# Recognition of aspartate racemase by a nanobody

The site considered here on aspartate racemase, the enzyme that interconverts L- and D-aspartate, posed a problem of mixed chemistry. Its helices and loops placed nonpolar side chains beside charged groups and exposed backbone, so a binder had to cover greasy surface while compensating any polar group it took away from water. All structures were computed models of the complex, and all binding outcomes were predictions drawn from them, not measurements.

Target sequence: MSTTPHGKVLGVLGGMGPAATLDFLAKLQAATPVKREQDHLRVLADINPKVPDRNVSTSDPGPVLAAMAVGLRDAGAQVLAIACNTAHAYARAVEASGLPLVDMLETAGLAAQARGARVVGVLGTSLALALYRDRFSHMGLEVVMLDDHEQVEFMALLYRIKQGDLGAASRETMAALAHRLVGKGAQSVVAGCTEVPLVLSAADLSVPFLDATEELAKRCVAVCLETPAEV

Starting nanobody: QLQLVESGGGLVQAGGSLRLSCTASGSTGVMGWFRQGPGKEREFVASINGDGTSTYYVDSVKGRFTISRDNAKNTLYLQMNSLKSEDTAVYYCAAITMGGFEETLHWGKGTRVTVSS

In silico complex, binder last:
Amino acid sequence: MSTTPHGKVLGVLGGMGPAATLDFLAKLQAATPVKREQDHLRVLADINPKVPDRNVSTSDPGPVLAAMAVGLRDAGAQVLAIACNTAHAYARAVEASGLPLVDMLETAGLAAQARGARVVGVLGTSLALALYRDRFSHMGLEVVMLDDHEQVEFMALLYRIKQGDLGAASRETMAALAHRLVGKGAQSVVAGCTEVPLVLSAADLSVPFLDATEELAKRCVAVCLETPAEV
Amino acid sequence: QLQLVESGGGLVQAGGSLRLSCTASGSTGVMGWFRQGPGKEREFVASINGDGTSTYYVDSVKGRFTISRDNAKNTLYLQMNSLKSEDTAVYYCAAITMGGFEETLHWGKGTRVTVSS
Repeated sequence: MSTTPHGKVLGVLGGMGPAATLDFLAKLQAATPVKREQDHLRVLADINPKVPDRNVSTSDPGPVLAAMAVGLRDAGAQVLAIACNTAHAYARAVEASGLPLVDMLETAGLAAQARGARVVGVLGTSLALALYRDRFSHMGLEVVMLDDHEQVEFMALLYRIKQGDLGAASRETMAALAHRLVGKGAQSVVAGCTEVPLVLSAADLSVPFLDATEELAKRCVAVCLETPAEV
Repeated sequence: QLQLVESGGGLVQAGGSLRLSCTASGSTGVMGWFRQGPGKEREFVASINGDGTSTYYVDSVKGRFTISRDNAKNTLYLQMNSLKSEDTAVYYCAAITMGGFEETLHWGKGTRVTVSS
């Protein structure tokens, strides 16, 4: 059944990693307009940290993600989301379930376009950046990225943030990296990982700042709460 | 898990030279050197891409330091010439590898360089 009186059931493919999944779920709840507990979406989450490392030659994550999507469908999910930027490399395996996928990368691109950007700076890991560049090229968006040495500095900063260093030095360093993207022509900046919004905000930039996880959550709410006409 | 082991630190007079090495337990992408001086935060020094064709240096070490790597030995080097007292620090090897669905930054334990006047 594609419709219910209380909105669609969202299926979440998670566990890549578990913290990113929890961040998404929190943002989903925050984005849901509620007057009572029953206004929240029904969410089925498969938080599977056992999805194979693509660097391990014995297993392919594609079949595992496909099985997770089928399991969520069979349990009653009607719309899917992947709470991981880099797992979107396997979006086709997830879509093979037959359920619509709310795509994090496309959602971020649409949000940037809605704010008038044609050139988008992305802060994220190298694999995430490659996926954003590929997806955004199909949307007519240009991606600007940090140079290799700036990317090393960014990764070192992510390490500090994960250890709890959210102070002024970390904030100044992240803002400087984001400003380098603006200096390269970025008309908006997308946070392609959950650590960036901990130390960077819209107030730090002269261009719009977008959190890809938050934009995905907002889009999932909009998709799931859209009730079809009386069909 | 990737391990990084630095060596080559020591005491050297100003104007002298040292060569640091960092051996990785497996293949890596981008590698680099950071340093932490007394009372300072860890700062970037130099980096080199996976195939060794592109390097970058902070201005304070340009022309004095040379980063290189030998991928057959999984070893990163930093040749430090014309050393100054300001170069006194613990030098850390860093490497990026792809682990699962995210890149992982790895650090060595560091090797101490002391430049005496």

Residues are numbered sequentially along each chain, not by an antibody scheme. Each candidate was made from, and compared with, the parent sequence, meaning the best design up to that point.

## The target's Ser126 and His149

Glu103His replaced a binder glutamate that lay against target Thr125 and Ser126 and hydrogen-bonded to the Ser126 backbone. Once the mutation was introduced, the predicted interaction weakened greatly. The candidate could not be placed reliably on the target. Ser126 lay at the start of a helix, where backbone NH groups often welcome a carboxylate, and histidine was probably a poor substitute.

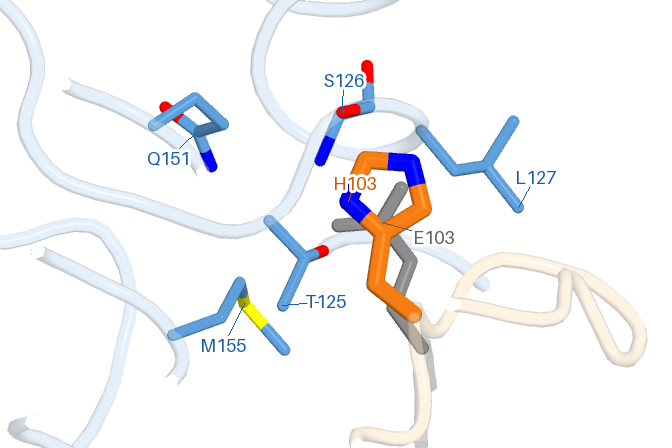
Glu103His is overlaid on the parent's pose, with the old side chain gray, the new one orange, and target residues including Thr125, Ser126 and Leu127 blue. Here and below, any dashes link polar atoms that lie close in one sampled model; the description keeps to bonds found in a majority of the models.

Tyr56Val exchanged a binder ring that rested on target His149. The prediction suggested that it rendered the binder less potent than the parent sequence. No dependable arrangement of the complex emerged, but the short, branched valine may have been unable to reach the histidine as the ring had.

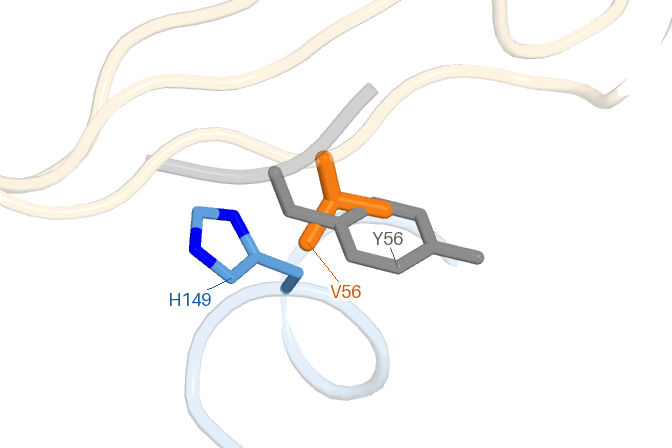
Tyr56Val is shown beside target His149.

## The Met155 helix and the pocket at Met16

Glu102Gln+Leu105Phe altered binder Glu102, which formed a salt bridge with target Lys162, and Leu105, which sat on target Met155 and Ala156. When binding was examined in the model, the result was a gain, and this candidate became the parent sequence. Phe105 kept the leucine's contacts and also reached target Tyr159, whereas Gln102 only grazed target Met16 and Gly17. The Lys162 salt bridge disappeared, as did one between binder Glu41 and target Arg160. Broader coverage of the helix plausibly outweighed these losses, although neither mutation was tested alone.

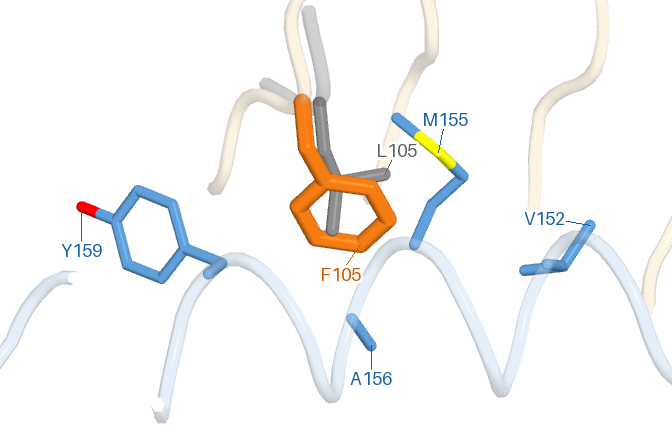
Leu105Phe is shown against target Val152, Met155, Ala156 and Tyr159.

Asn49Gly+Phe105Leu changed a binder asparagine that brushed target Asp148 and the ring that spanned target Met155, Ala156 and Tyr159. The variant showed poorer predicted binding. Gly49 remained in marginal contact with Asp148, while Leu105 kept Met155 and Ala156 but fell short of Tyr159. This agreed with a role for the ring, though added backbone flexibility from glycine could also have contributed.

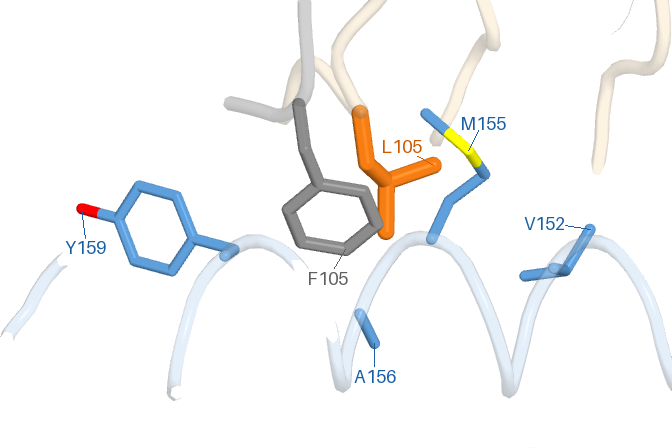
Phe105Leu is shown with target Val152, Met155, Ala156 and Tyr159.

Phe101Tyr added a hydroxyl to a binder ring nestled among target Met16, Val51, Pro61, Cys84, Thr86, Ala87 and Tyr90, at a position with a backbone hydrogen bond to Thr86. Per the model, binding moved sharply downward from the parent sequence. The new contacts could not be established. A close-fitting, largely nonpolar pocket probably offered the hydroxyl neither room nor a suitable partner.

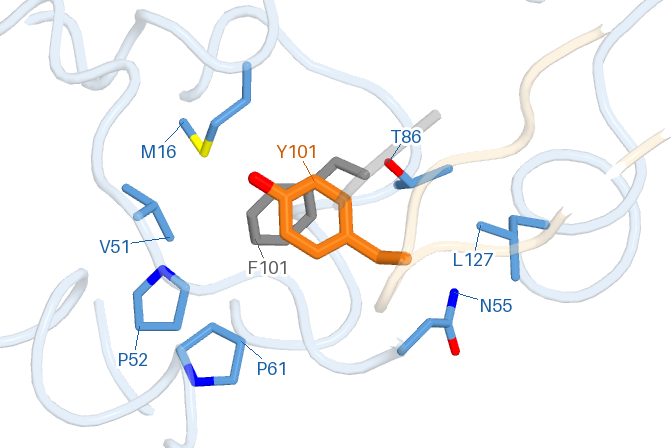
Phe101Tyr is superimposed on the parent's pose among target Met16, Val51, Pro61 and Thr86.

Phe105Ser put a small polar residue in place of the binder ring covering target Met155, Ala156 and Tyr159. Once it was introduced, the computed interaction became much weaker. The model settled on no trustworthy binding geometry, and the likeliest explanation was that serine lacked the nonpolar bulk to cover this helical face.

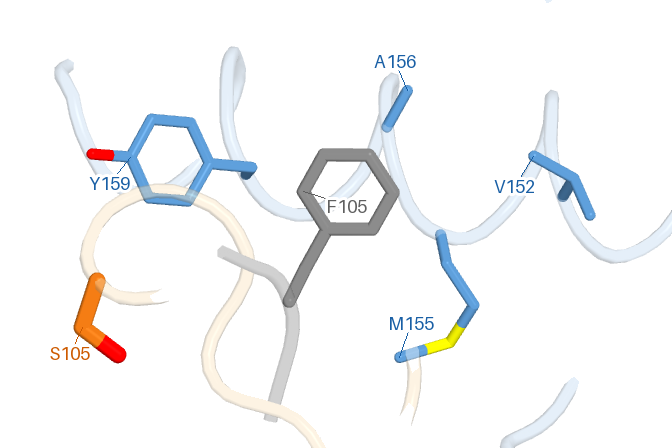
Phe105Ser is laid onto the parent's pose beside target Val152, Met155, Ala156 and Tyr159.

## The Asp53 loop and the surface around Leu127

Gly100Trp placed an indole where the binder had made only a backbone hydrogen bond to target Asp53. By prediction, it appeared to make the binder more potent, and it was carried forward. Trp100 lay against target Arg54, Ser59, Asp60 and Pro61, although the Asp53 bond was absent from this model. The flat ring presumably gained by covering proline and the nonpolar portions of an otherwise polar loop.

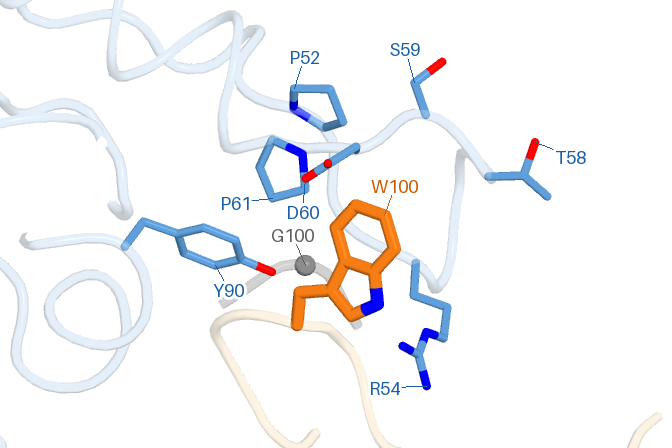
Gly100Trp is shown with the earlier binder laid onto the new pose, near target Arg54, Ser59, Asp60 and Pro61.

Gln102Met+Glu103Ser changed neighboring polar residues of the binder. In the parent sequence, Gln102 now hydrogen-bonded to target Asp53, while Glu103 lay along target Thr125, Ser126 and Leu127, bonding to the Ser126 side chain and the backbone of Ser126 and Leu127. Assessed for binding, the candidate returned a large predicted loss. Its position on the target was uncertain. Methionine is a poor hydrogen-bond partner and serine has little reach, so either mutation could have been responsible.

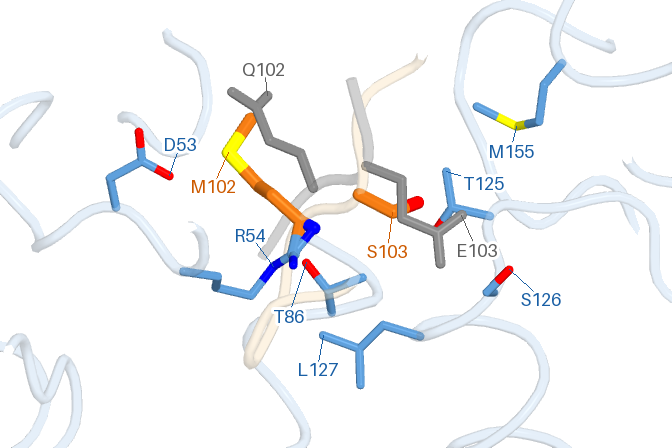
Gln102Met+Glu103Ser is shown with target Asp53, Arg54, Thr125, Ser126 and Leu127.

Met98Ser shortened a binder side chain that touched target Leu127. The variant showed better predicted binding and became the parent sequence. Ser98 still touched Leu127, and binder Glu103 lost its hydrogen bond to the side chain of target Ser126. These contacts did not explain the gain.

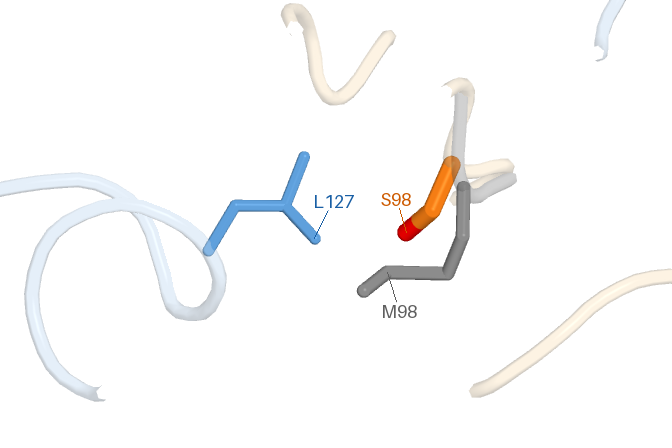
Met98Ser is shown next to target Leu127.

Glu103Ile+Phe105Ala replaced both the binder carboxylate bonded to the backbone of target Ser126 and the ring on target Met155, Ala156 and Tyr159. According to the model, binding fell far below that of the parent sequence. No reliable complex was obtained. Isoleucine's side chain could not accept a hydrogen bond and alanine could cover little of the helix, but their shares of the loss could not be separated.

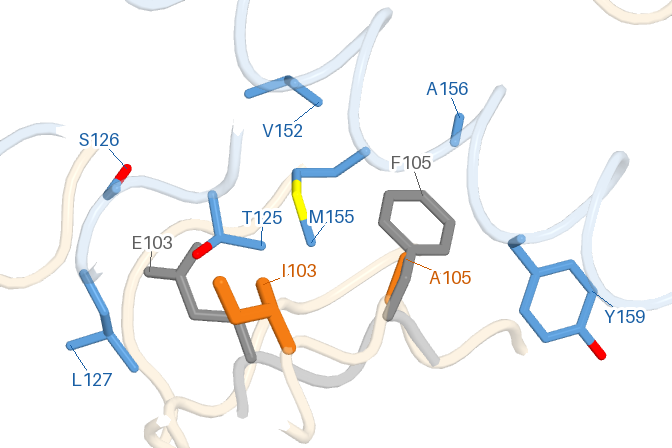
Glu103Ile+Phe105Ala is overlaid on the parent's pose near target Ser126, Leu127, Met155 and Tyr159.

Glu103His was then applied to the current parent sequence, whose glutamate contacted target Thr125, Ser126 and Leu127 and bonded to the Ser126 backbone. With histidine in place, the predicted interaction again weakened greatly. The binder's placement was unresolved, suggesting that the mutations acquired elsewhere had not made the glutamate dispensable.

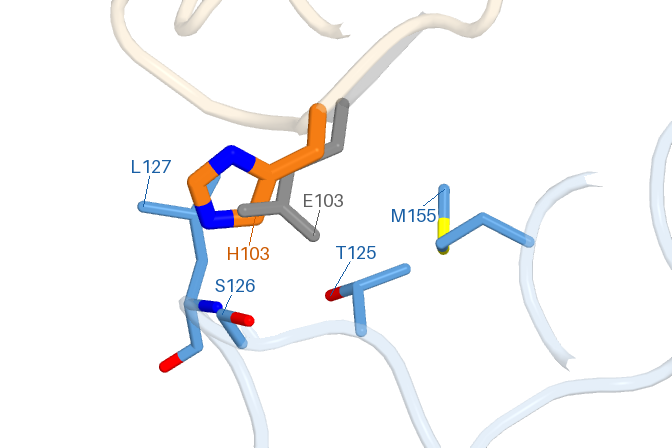
Glu103His is laid onto the parent's pose beside target Thr125, Ser126, Leu127 and Met155.

## The pocket, its Pro61 rim and the nearby Ser126 backbone

Phe101His exchanged the binder ring enclosed by target Met16, Val51, Pro61, Thr86, Ala87 and Tyr90, where the residue also made backbone hydrogen bonds to Asp53 and Thr86. The model indicated that this rendered the binder far less potent. It gave no credible bound arrangement. Aromatic character alone seemed insufficient, perhaps because the smaller, polar imidazole was costly to remove from water.

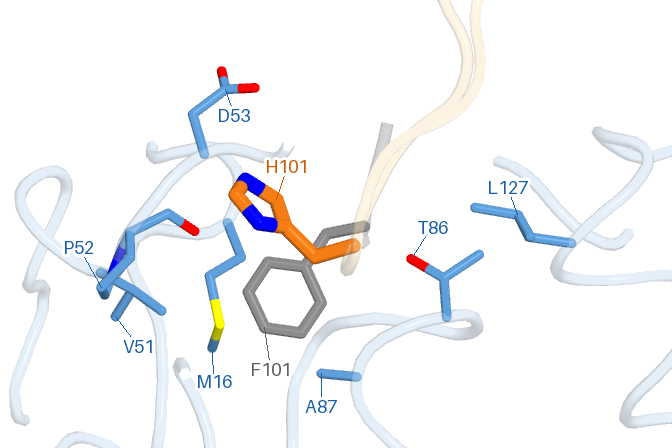
Phe101His is shown among target Met16, Val51, Asp53, Thr86 and Ala87.

Trp100Asp replaced the binder residue that now rested on target Asp53, Arg54, Ser59, Asp60 and Pro61 and had a backbone hydrogen bond to Asp53. When binding was computed, the result was a large loss relative to the parent sequence. The aspartate's contacts could not be assigned with confidence. It probably forfeited the ring's packing while bringing negative charge close to target Asp53 and Asp60.

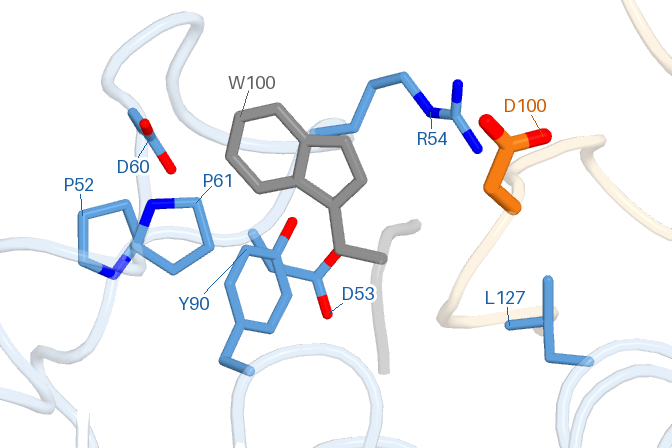
Trp100Asp is superimposed on the parent's pose near target Asp53, Arg54, Asp60 and Pro61.

Phe101Val+Glu103Asp shortened both the binder residue in the target's Met16 pocket and the one bonded to the target's Ser126 backbone. The variant showed much poorer predicted binding. It adopted no well-defined position despite retaining a hydrophobic group and a carboxylate. Reach therefore seemed to matter at one or both positions.

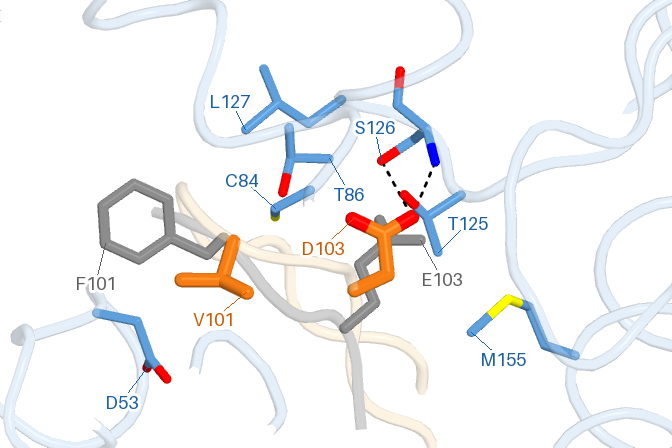
Phe101Val+Glu103Asp is shown with target Asp53, Cys84, Thr86, Ser126 and Leu127.

Phe101Glu substituted an acid for the binder ring held among target Met16, Val51, Pro61 and their pocket neighbors. Per the model, binding moved steeply downward. No dependable structure resulted. Burying a charge among mostly nonpolar groups would be expensive, consistent with the pocket's apparent preference for phenylalanine over tyrosine and histidine.

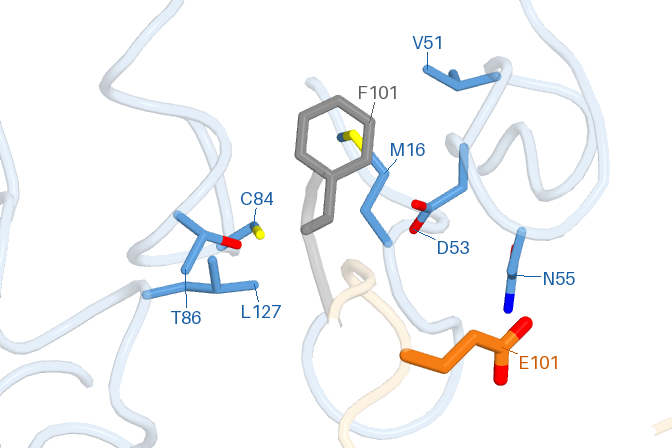
Phe101Glu is overlaid on the parent's pose among target Met16, Val51, Asp53 and Thr86.

Trp100Tyr exchanged the binder indole on target Asp53, Arg54, Ser59, Asp60 and Pro61 for a phenol. Once it was introduced, the predicted interaction strengthened, and the candidate became the parent sequence. Tyr100 gave up Ser59 and Asp60 but kept the other contacts, including the backbone hydrogen bond to Asp53. Binder Gln102 gained a backbone hydrogen bond to target Asp53, and binder Glu103 gained a bond to the backbone of target Leu127. The smaller ring may have preserved the useful packing while letting the binder's loop seat more closely.

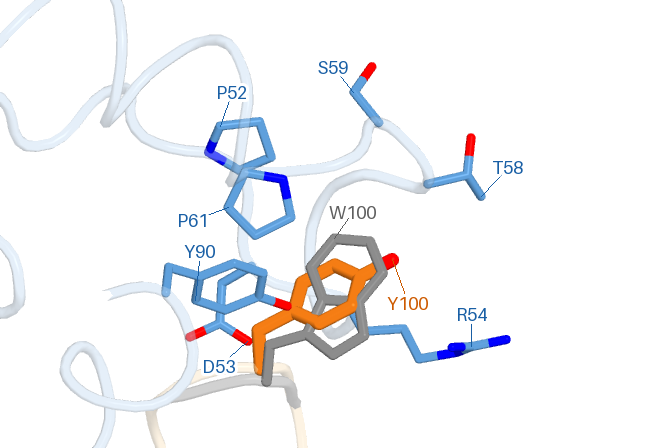
Trp100Tyr is shown against target Asp53, Arg54, Ser59 and Pro61.

Glu103Leu put a hydrocarbon side chain in place of the binder glutamate that lay on target Thr125, Ser126 and Leu127 and bonded to the backbone of the latter two. The prediction suggested a binder far less potent than the parent sequence. Its bound geometry remained uncertain. Leucine offered similar bulk but no side-chain acceptor, which pointed again to the hydrogen bonds with the target's backbone.

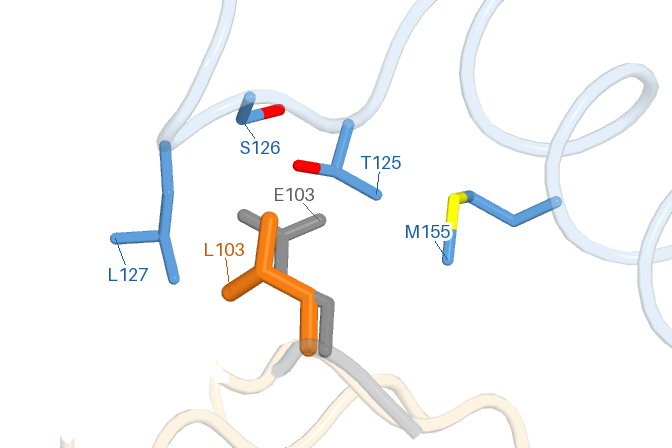
Glu103Leu is laid onto the parent's pose beside target Thr125, Ser126, Leu127 and Met155.

## The interface as a whole

The best design of the series differed from the start by Met98Ser+Gly100Tyr+Glu102Gln+Leu105Phe. It was predicted to bind far better than the starting nanobody, and its interface was modelled with confidence.

Final sequence: QLQLVESGGGLVQAGGSLRLSCTASGSTGVMGWFRQGPGKEREFVASINGDGTSTYYVDSVKGRFTISRDNAKNTLYLQMNSLKSEDTAVYYCAAITSGYFQETFHWGKGTRVTVSS

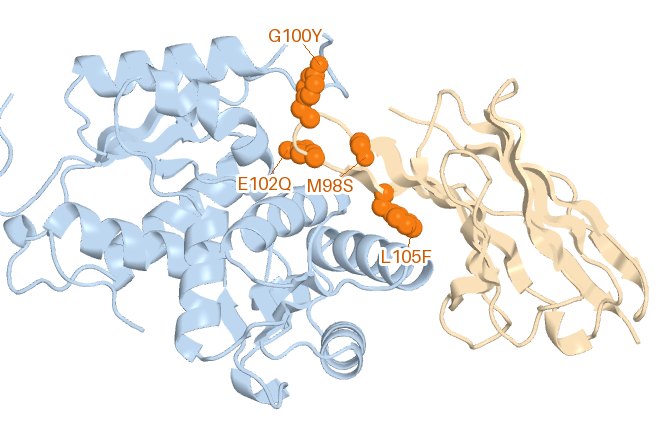
The whole final complex is shown with the target pale blue, the binder pale orange, and the side chains that differ from the start as orange spheres.

The predictions favored an interface carried by binder positions 100, 101, 103 and 105. Position 101 called for phenylalanine in the pocket lined by target Met16, Val51, Pro61 and Tyr90, and position 103 for glutamate reaching the backbone of target Ser126 and Leu127. Every candidate that altered either residue fared far worse. Position 100 was best served by an aromatic ring on the target's Asp53 loop, tyrosine ahead of tryptophan. Position 105 needed nonpolar bulk across target Met155, Ala156 and Tyr159, with phenylalanine apparently ahead of leucine.

In supporting roles, the models preferred tyrosine to valine at binder position 56, against target His149, and serine to methionine at position 98, while the separate contribution of binder Gln102 remained unknown. They argued against polar or charged side chains at 101, histidine or a hydrocarbon at 103, aspartate at 100, and a small residue at 105.